Researcher: The target is a DUF3072 domain-containing protein from Rhodobacterales: MQEEDPTDKILAFARHVGREGDAPETIARKRGWIDAAGRPTDEGHELLRSIEEQKAQDAVYRLDP

The starting nanobody, numbered sequentially rather than by an antibody scheme, is: EVQLVESGGGLVQAGGSLRLSCAASGFTYNITEYGWYRQAPGKQRVVVASIIVGGNPEYSNSVKGRFTISRDNAKNTVYLQMNSLKPEDTAVYYCAKIEYSLSGSGWEGYRYWGQGTQVTVSS

Modeller: Every structure and binding outcome here comes from prediction, and none is measured.

Researcher: The first trial makes I51W+I52Q+G54W in the binder's CDR2. What happens?

Modeller: It is predicted to bind far worse, so the starting design stays the parent. Binder Ile52 originally rests against target Phe13, Val17, Arg31 and Trp33, while binder Ile51 and Gly54 only graze the surface. Polar glutamine may suit that largely hydrophobic patch poorly, and two tryptophans may crowd the loop, but the variant has no reliable pose to check.

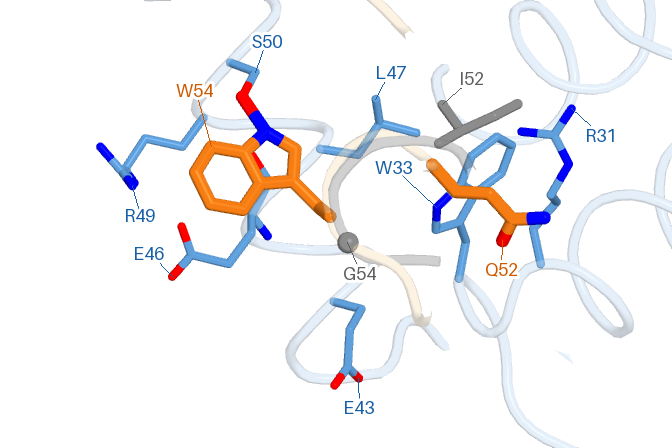
G54W and I52Q near target Arg31, Trp33, Glu43 and Glu46, with old side chains gray, new ones orange and target residues blue. The close-ups each come from a single predicted structure, whose polar contacts are dashed; the text follows the consensus of the predictions, so the two can differ.

Researcher: What about V53R+N56R+Y100H?

Modeller: This is predicted to bind better and becomes the parent. In CDR2, Arg53 lies against target Glu46 and Leu47, which valine hardly reached. Binder Arg56 keeps asparagine's backbone pairing with target Arg31 and extends the hydrogen bonding to the Arg29 backbone. In CDR3, His100 retains tyrosine's packing on target Phe13, His16 and Val17 and adds a hydrogen bond to His16. Any of the three could contribute.

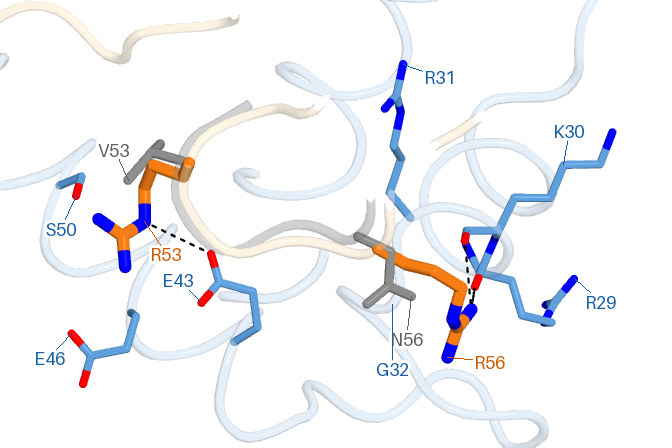
N56R and V53R with target Arg29, Lys30, Arg31 and Glu46.

Researcher: How does I52L+G54Y+G55N fare in CDR2?

Modeller: It is expected to be a weaker binder. Leu52 keeps only target Phe13 of isoleucine's four partners, suggesting that shape matters as well as hydrophobicity. Binder Tyr54 and Asn55 make little contact, like the glycines before them, and binder Ser50 loses its hydrogen bonds to target Arg31.

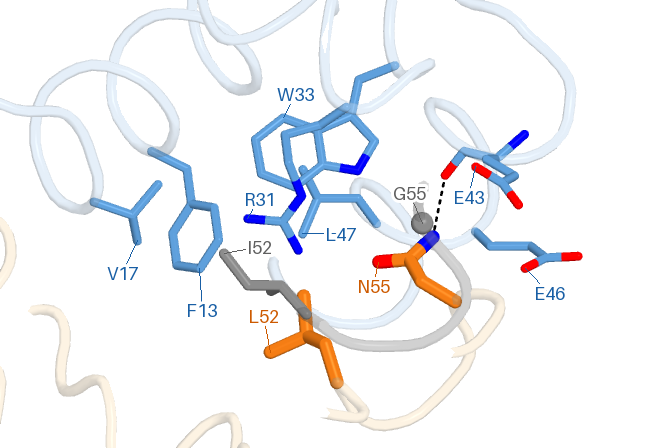
I52L and G55N with target Phe13, Val17, Arg31, Trp33 and Glu43.

Researcher: And Y29R+G54R+G55K?

Modeller: The variant is predicted to bind worse. In CDR1, Arg29 meets target Gln57 as tyrosine did. Binder Arg54 and Lys55 gain salt bridges to target Glu46 and Glu43, but binder Arg56 loses hydrogen bonds to the backbones of target Arg29 and Arg31. The glycines may permit a loop shape worth more than the added charge pairs.

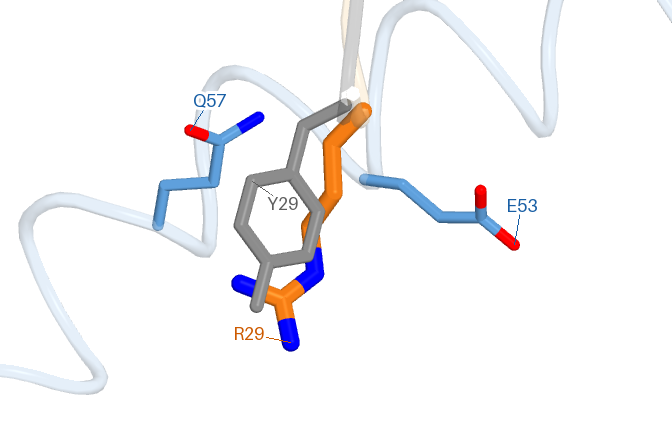
Y29R with target Glu53 and Gln57.

Researcher: What does I52W+G104E+W107I do?

Modeller: It is expected to be a far weaker binder, with no dependable placement on the target. In the parent, CDR3's Trp107 covers target Phe13, His16, Ile51 and Gln54, while Gly104 just brushes target Arg62. Enlarging binder Ile52 while shrinking Trp107 plausibly disrupts two contacts with target Phe13 at once.

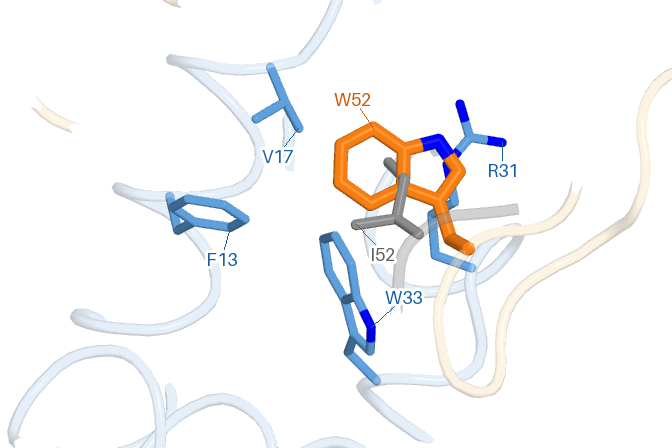
I52W with target Phe13, Val17, Arg31 and Trp33.

Researcher: What about S103R+G104N+S105G in CDR3?

Modeller: That design is expected to be a stronger binder, and it becomes the parent. These positions previously made little or no contact. Now binder Arg103 packs against and hydrogen-bonds to target Tyr61, and the backbones of Asn104 and Gly105 both bond to target Asp58. Binder His100 gives up its backbone bond to target Gln54. Asparagine and glycine readily form turns, which may help present the backbone to the acidic side chain.

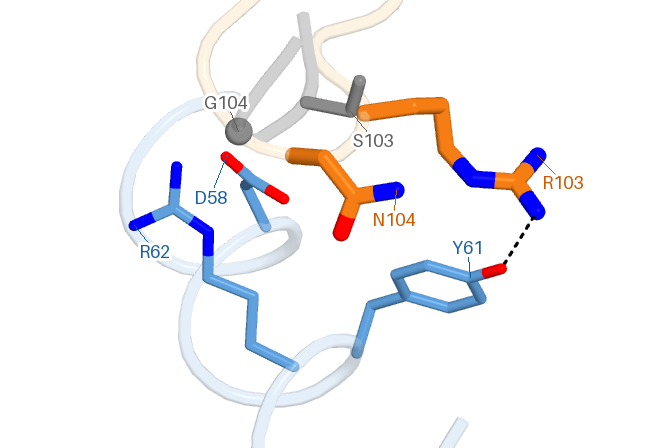
G104N and S103R with target Asp58, Tyr61 and Arg62.

Researcher: How does N30T+E58D+W107L compare?

Modeller: It is predicted to bind far worse. In CDR1, Thr30 loses asparagine's hydrogen bond to target Gln54. Binder Asp58 trades glutamate's packing on target Lys30 and Arg31 for a salt bridge to Lys30. The smaller Leu107 still reaches target Phe13 and His16 but misses Ile51 and Gln54, and CDR3's backbone bonds to target Asp58 disappear. The losses cannot be pinned on one mutation.

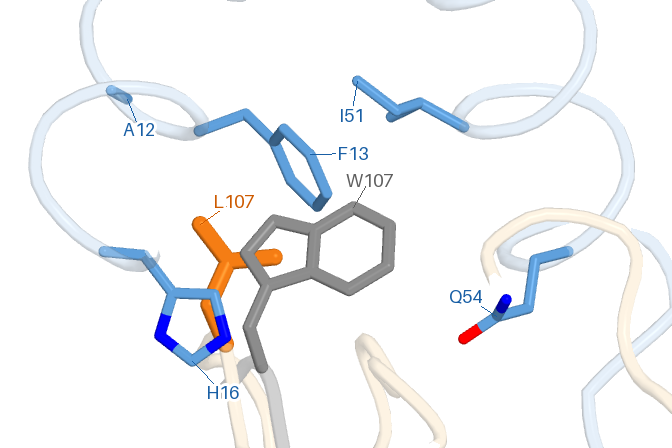
W107L with target Phe13, His16, Ile51 and Gln54.

Researcher: And W107Y alone?

Modeller: This one is predicted to bind worse. Tyrosine keeps target Phe13 and His16 and hydrogen-bonds to Gln54, but no longer reaches target Ile51. Binder Tyr29 and Leu102 lose their backbone bonds to target Gln54, although His100 regains one. As a lone mutation, it suggests that tryptophan's broad double ring covers this surface better than a single ring does.

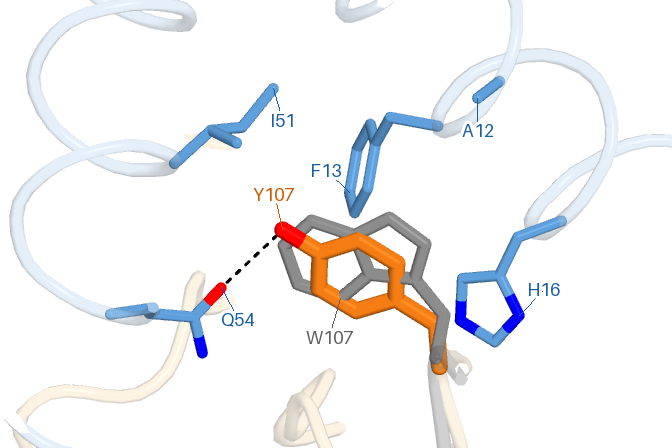
W107Y with target Phe13, His16, Ile51 and Gln54.

Researcher: What comes of I51T+E58D+W107V?

Modeller: A far weaker binder is expected, and its pose is too uncertain to read. In the parent, binder Ile51 scarcely meets the target, and Glu58 lies along target Lys30 and Arg31. Valine is probably too small to replace binder Trp107, in keeping with the other substitutions there, though its share is not isolated.

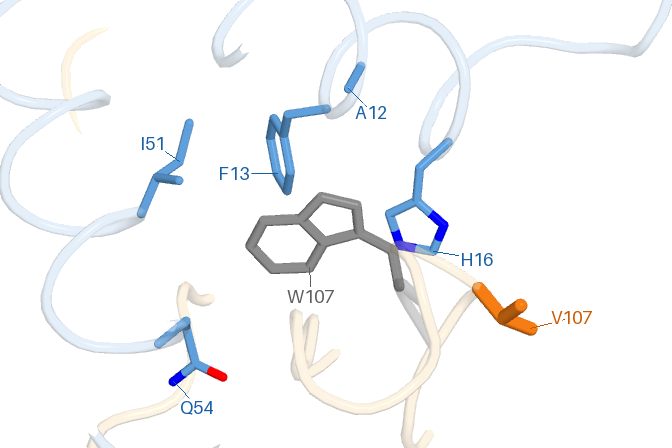
W107V laid onto the parent's pose, with target Phe13, His16, Ile51 and Gln54.

Researcher: What about G55Q in CDR2?

Modeller: It is predicted to bind far worse. Where glycine made only glancing contact, glutamine hydrogen-bonds to target Trp33 and the Glu43 backbone. However, binder Ser50 loses both bonds to target Arg31, and binder Ile31 leaves target Leu47. A side chain here seems to shift neighbouring contacts, so a residue that touches little can still matter.

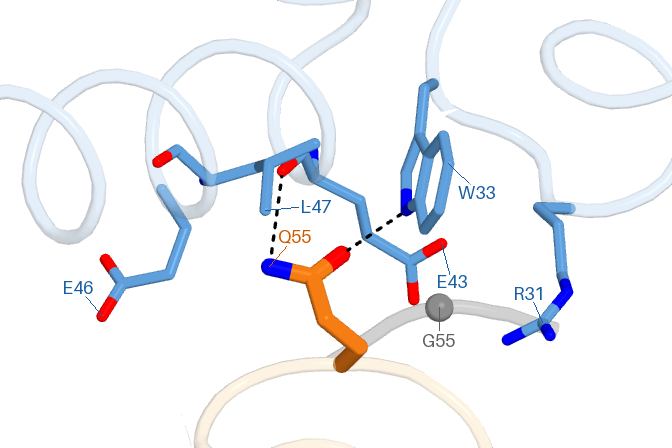
G55Q with target Arg31, Trp33, Glu43 and Leu47.

Researcher: How does the trial with S50D+L102A+E108D turn out?

Modeller: The design is expected to be a weaker binder. In CDR2, Asp50 replaces serine's side-chain hydrogen bond with salt bridges to target Arg19 and Arg31. In CDR3, Ala102 loses leucine's packing on target Gln54, Lys55 and Asp58, and the loop's backbone bonds to that aspartate go too. Binder position 108 only skims target His16 either way. The CDR3 losses may outweigh the new salt bridges.

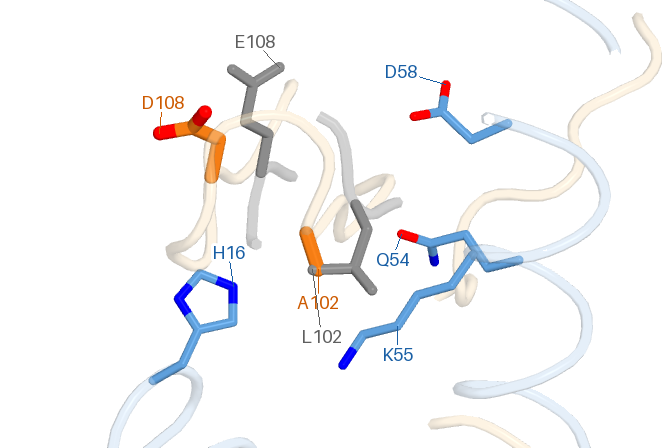
L102A and E108D with target His16, Gln54, Lys55 and Asp58.

Researcher: And R56Y+E58L+R103S?

Modeller: This combination is predicted to bind worse. Binder Tyr56 keeps the backbone pairing with target Arg31 and adds packing on Gly32 and Glu43, but lacks arginine's bonds to the Arg29 and Lys30 backbones. Binder Leu58 packs much as glutamate did. Ser103 lets go of target Tyr61, and CDR3 again loses its bonds to target Asp58, so either loop could be responsible.

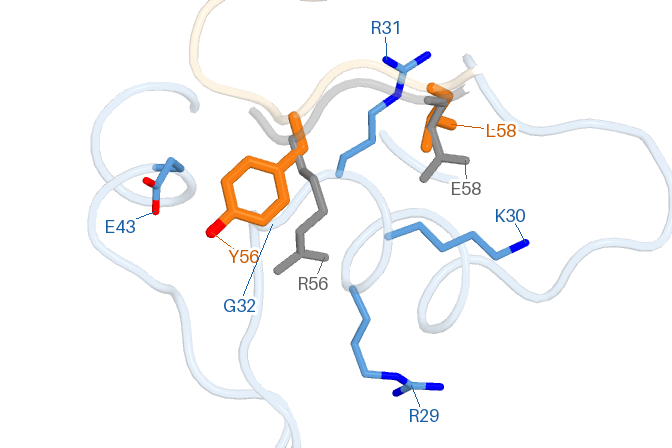
R56Y and E58L with target Arg29, Lys30, Arg31, Gly32 and Glu43.

Researcher: What does N30G do in CDR1?

Modeller: It is predicted to bind better and is carried forward as the parent. Glycine gives up asparagine's hydrogen bond to target Gln54, and binder Arg53 loses one to target Ser50, so the contacts do not explain the gain. Extra backbone freedom might let CDR1 settle more comfortably.

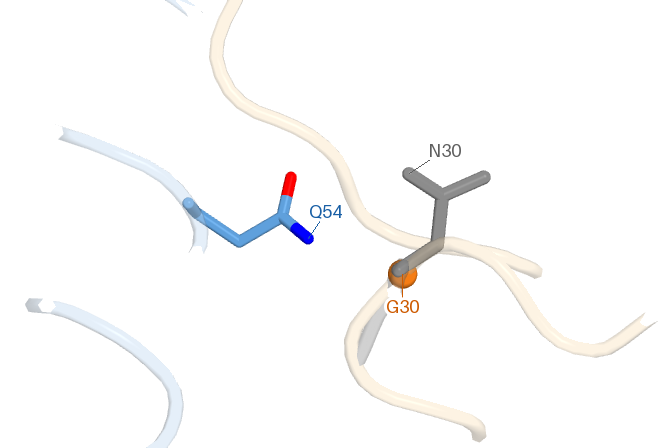
N30G with target Gln54.

Researcher: What about G55Y+H100L+G105H?

Modeller: It is expected to be a far weaker binder, and no trustworthy pose emerges. Leucine cannot reproduce binder His100's side-chain hydrogen bond to target His16. Bulky rings also replace binder Gly55, already sensitive on its own, and Gly105, whose backbone bonds to target Asp58. Each is a plausible cause.

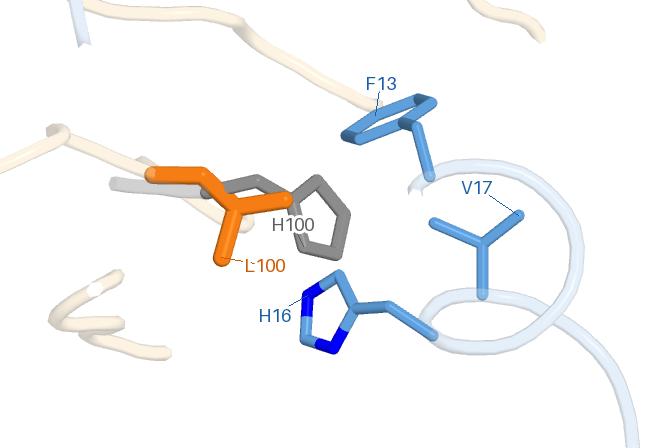
H100L laid onto the parent's pose, with target Phe13, His16 and Val17.

Researcher: How does I52A+R103N+G105F fare?

Modeller: It is predicted to bind far worse. Ala52 loses isoleucine's packing and merely grazes target Arg31, while Phe105 loses the backbone bond to target Asp58. Binder Arg103 makes little contact in this parent, and asparagine holds none steadily. Binder Tyr29 moves from target Gln54 to Asp58 and Tyr61, and target Arg31 pairs with binder Glu33, suggesting a shifted interface that fails to compensate.

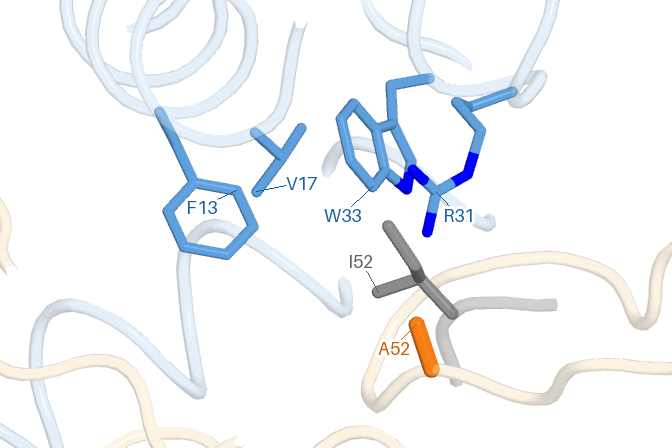
I52A with target Phe13, Val17, Arg31 and Trp33.

Researcher: And I52M+P57Y+H100M?

Modeller: A far weaker binder is expected here, with no clear docking position. Flexible methionines replace binder Ile52 and His100, which both sit against target Phe13 and Val17, and may fit that patch less snugly. CDR2's Pro57 hardly touches target Arg31 but might help hold the loop's shape.

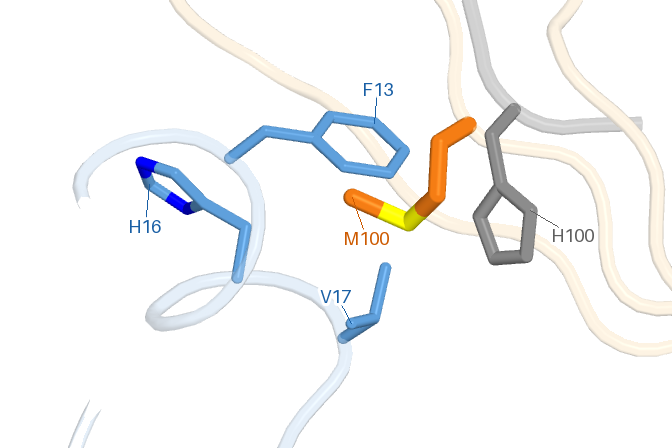
H100M with target Phe13, His16 and Val17.

Researcher: Which design is best overall?

Modeller: The one carrying N30G+V53R+N56R+Y100H+S103R+G104N+S105G is predicted to bind far better than the start, with a confidently modelled interface: EVQLVESGGGLVQAGGSLRLSCAASGFTYGITEYGWYRQAPGKQRVVVASIIRGGRPEYSNSVKGRFTISRDNAKNTVYLQMNSLKPEDTAVYYCAKIEHSLRNGGWEGYRYWGQGTQVTVSS

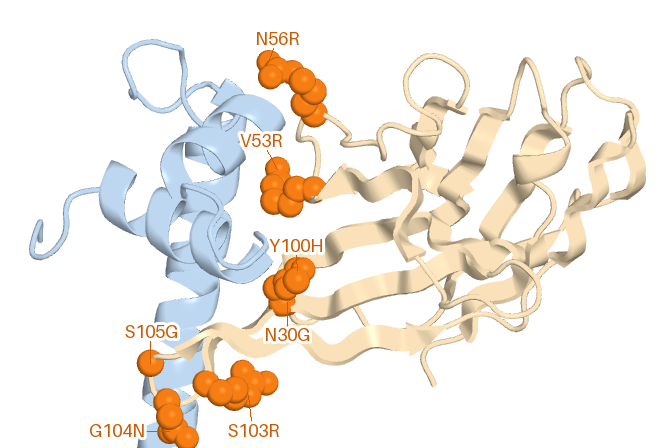
The final complex, with the target pale blue, the binder pale orange and side chains that differ from the start as orange spheres.

Researcher: What does this target want from a binder?

Modeller: The predictions favor close packing around target Phe13 by binder Ile31, Ile52, His100 and Trp107. Tryptophan is preferred at 107, even over tyrosine. Every design replacing Ile52 fares worse, though always alongside other mutations.

In CDR2, they favor Ser50 hydrogen-bonding to target Arg31, Arg56 bonding to the target backbone from Arg29 to Arg31, and Glu58 lying along target Lys30 and Arg31. A long, positive Arg53 suits the acidic patch at target Glu43 and Glu46.

Along the target helix, they favor the backbones of binder Tyr29 and Leu102 holding target Gln54, with the leucine side chain adding packing, and the backbones of Asn104 and Gly105 holding target Asp58. Glycine is preferred at binder positions 30 and 55, each supported by a single mutation.

The predictions argue against shrinking binder Trp107, reshaping Ile52 or filling position 55, and against adding salt bridges or hydrogen bonds at the cost of the surrounding packing and backbone contacts.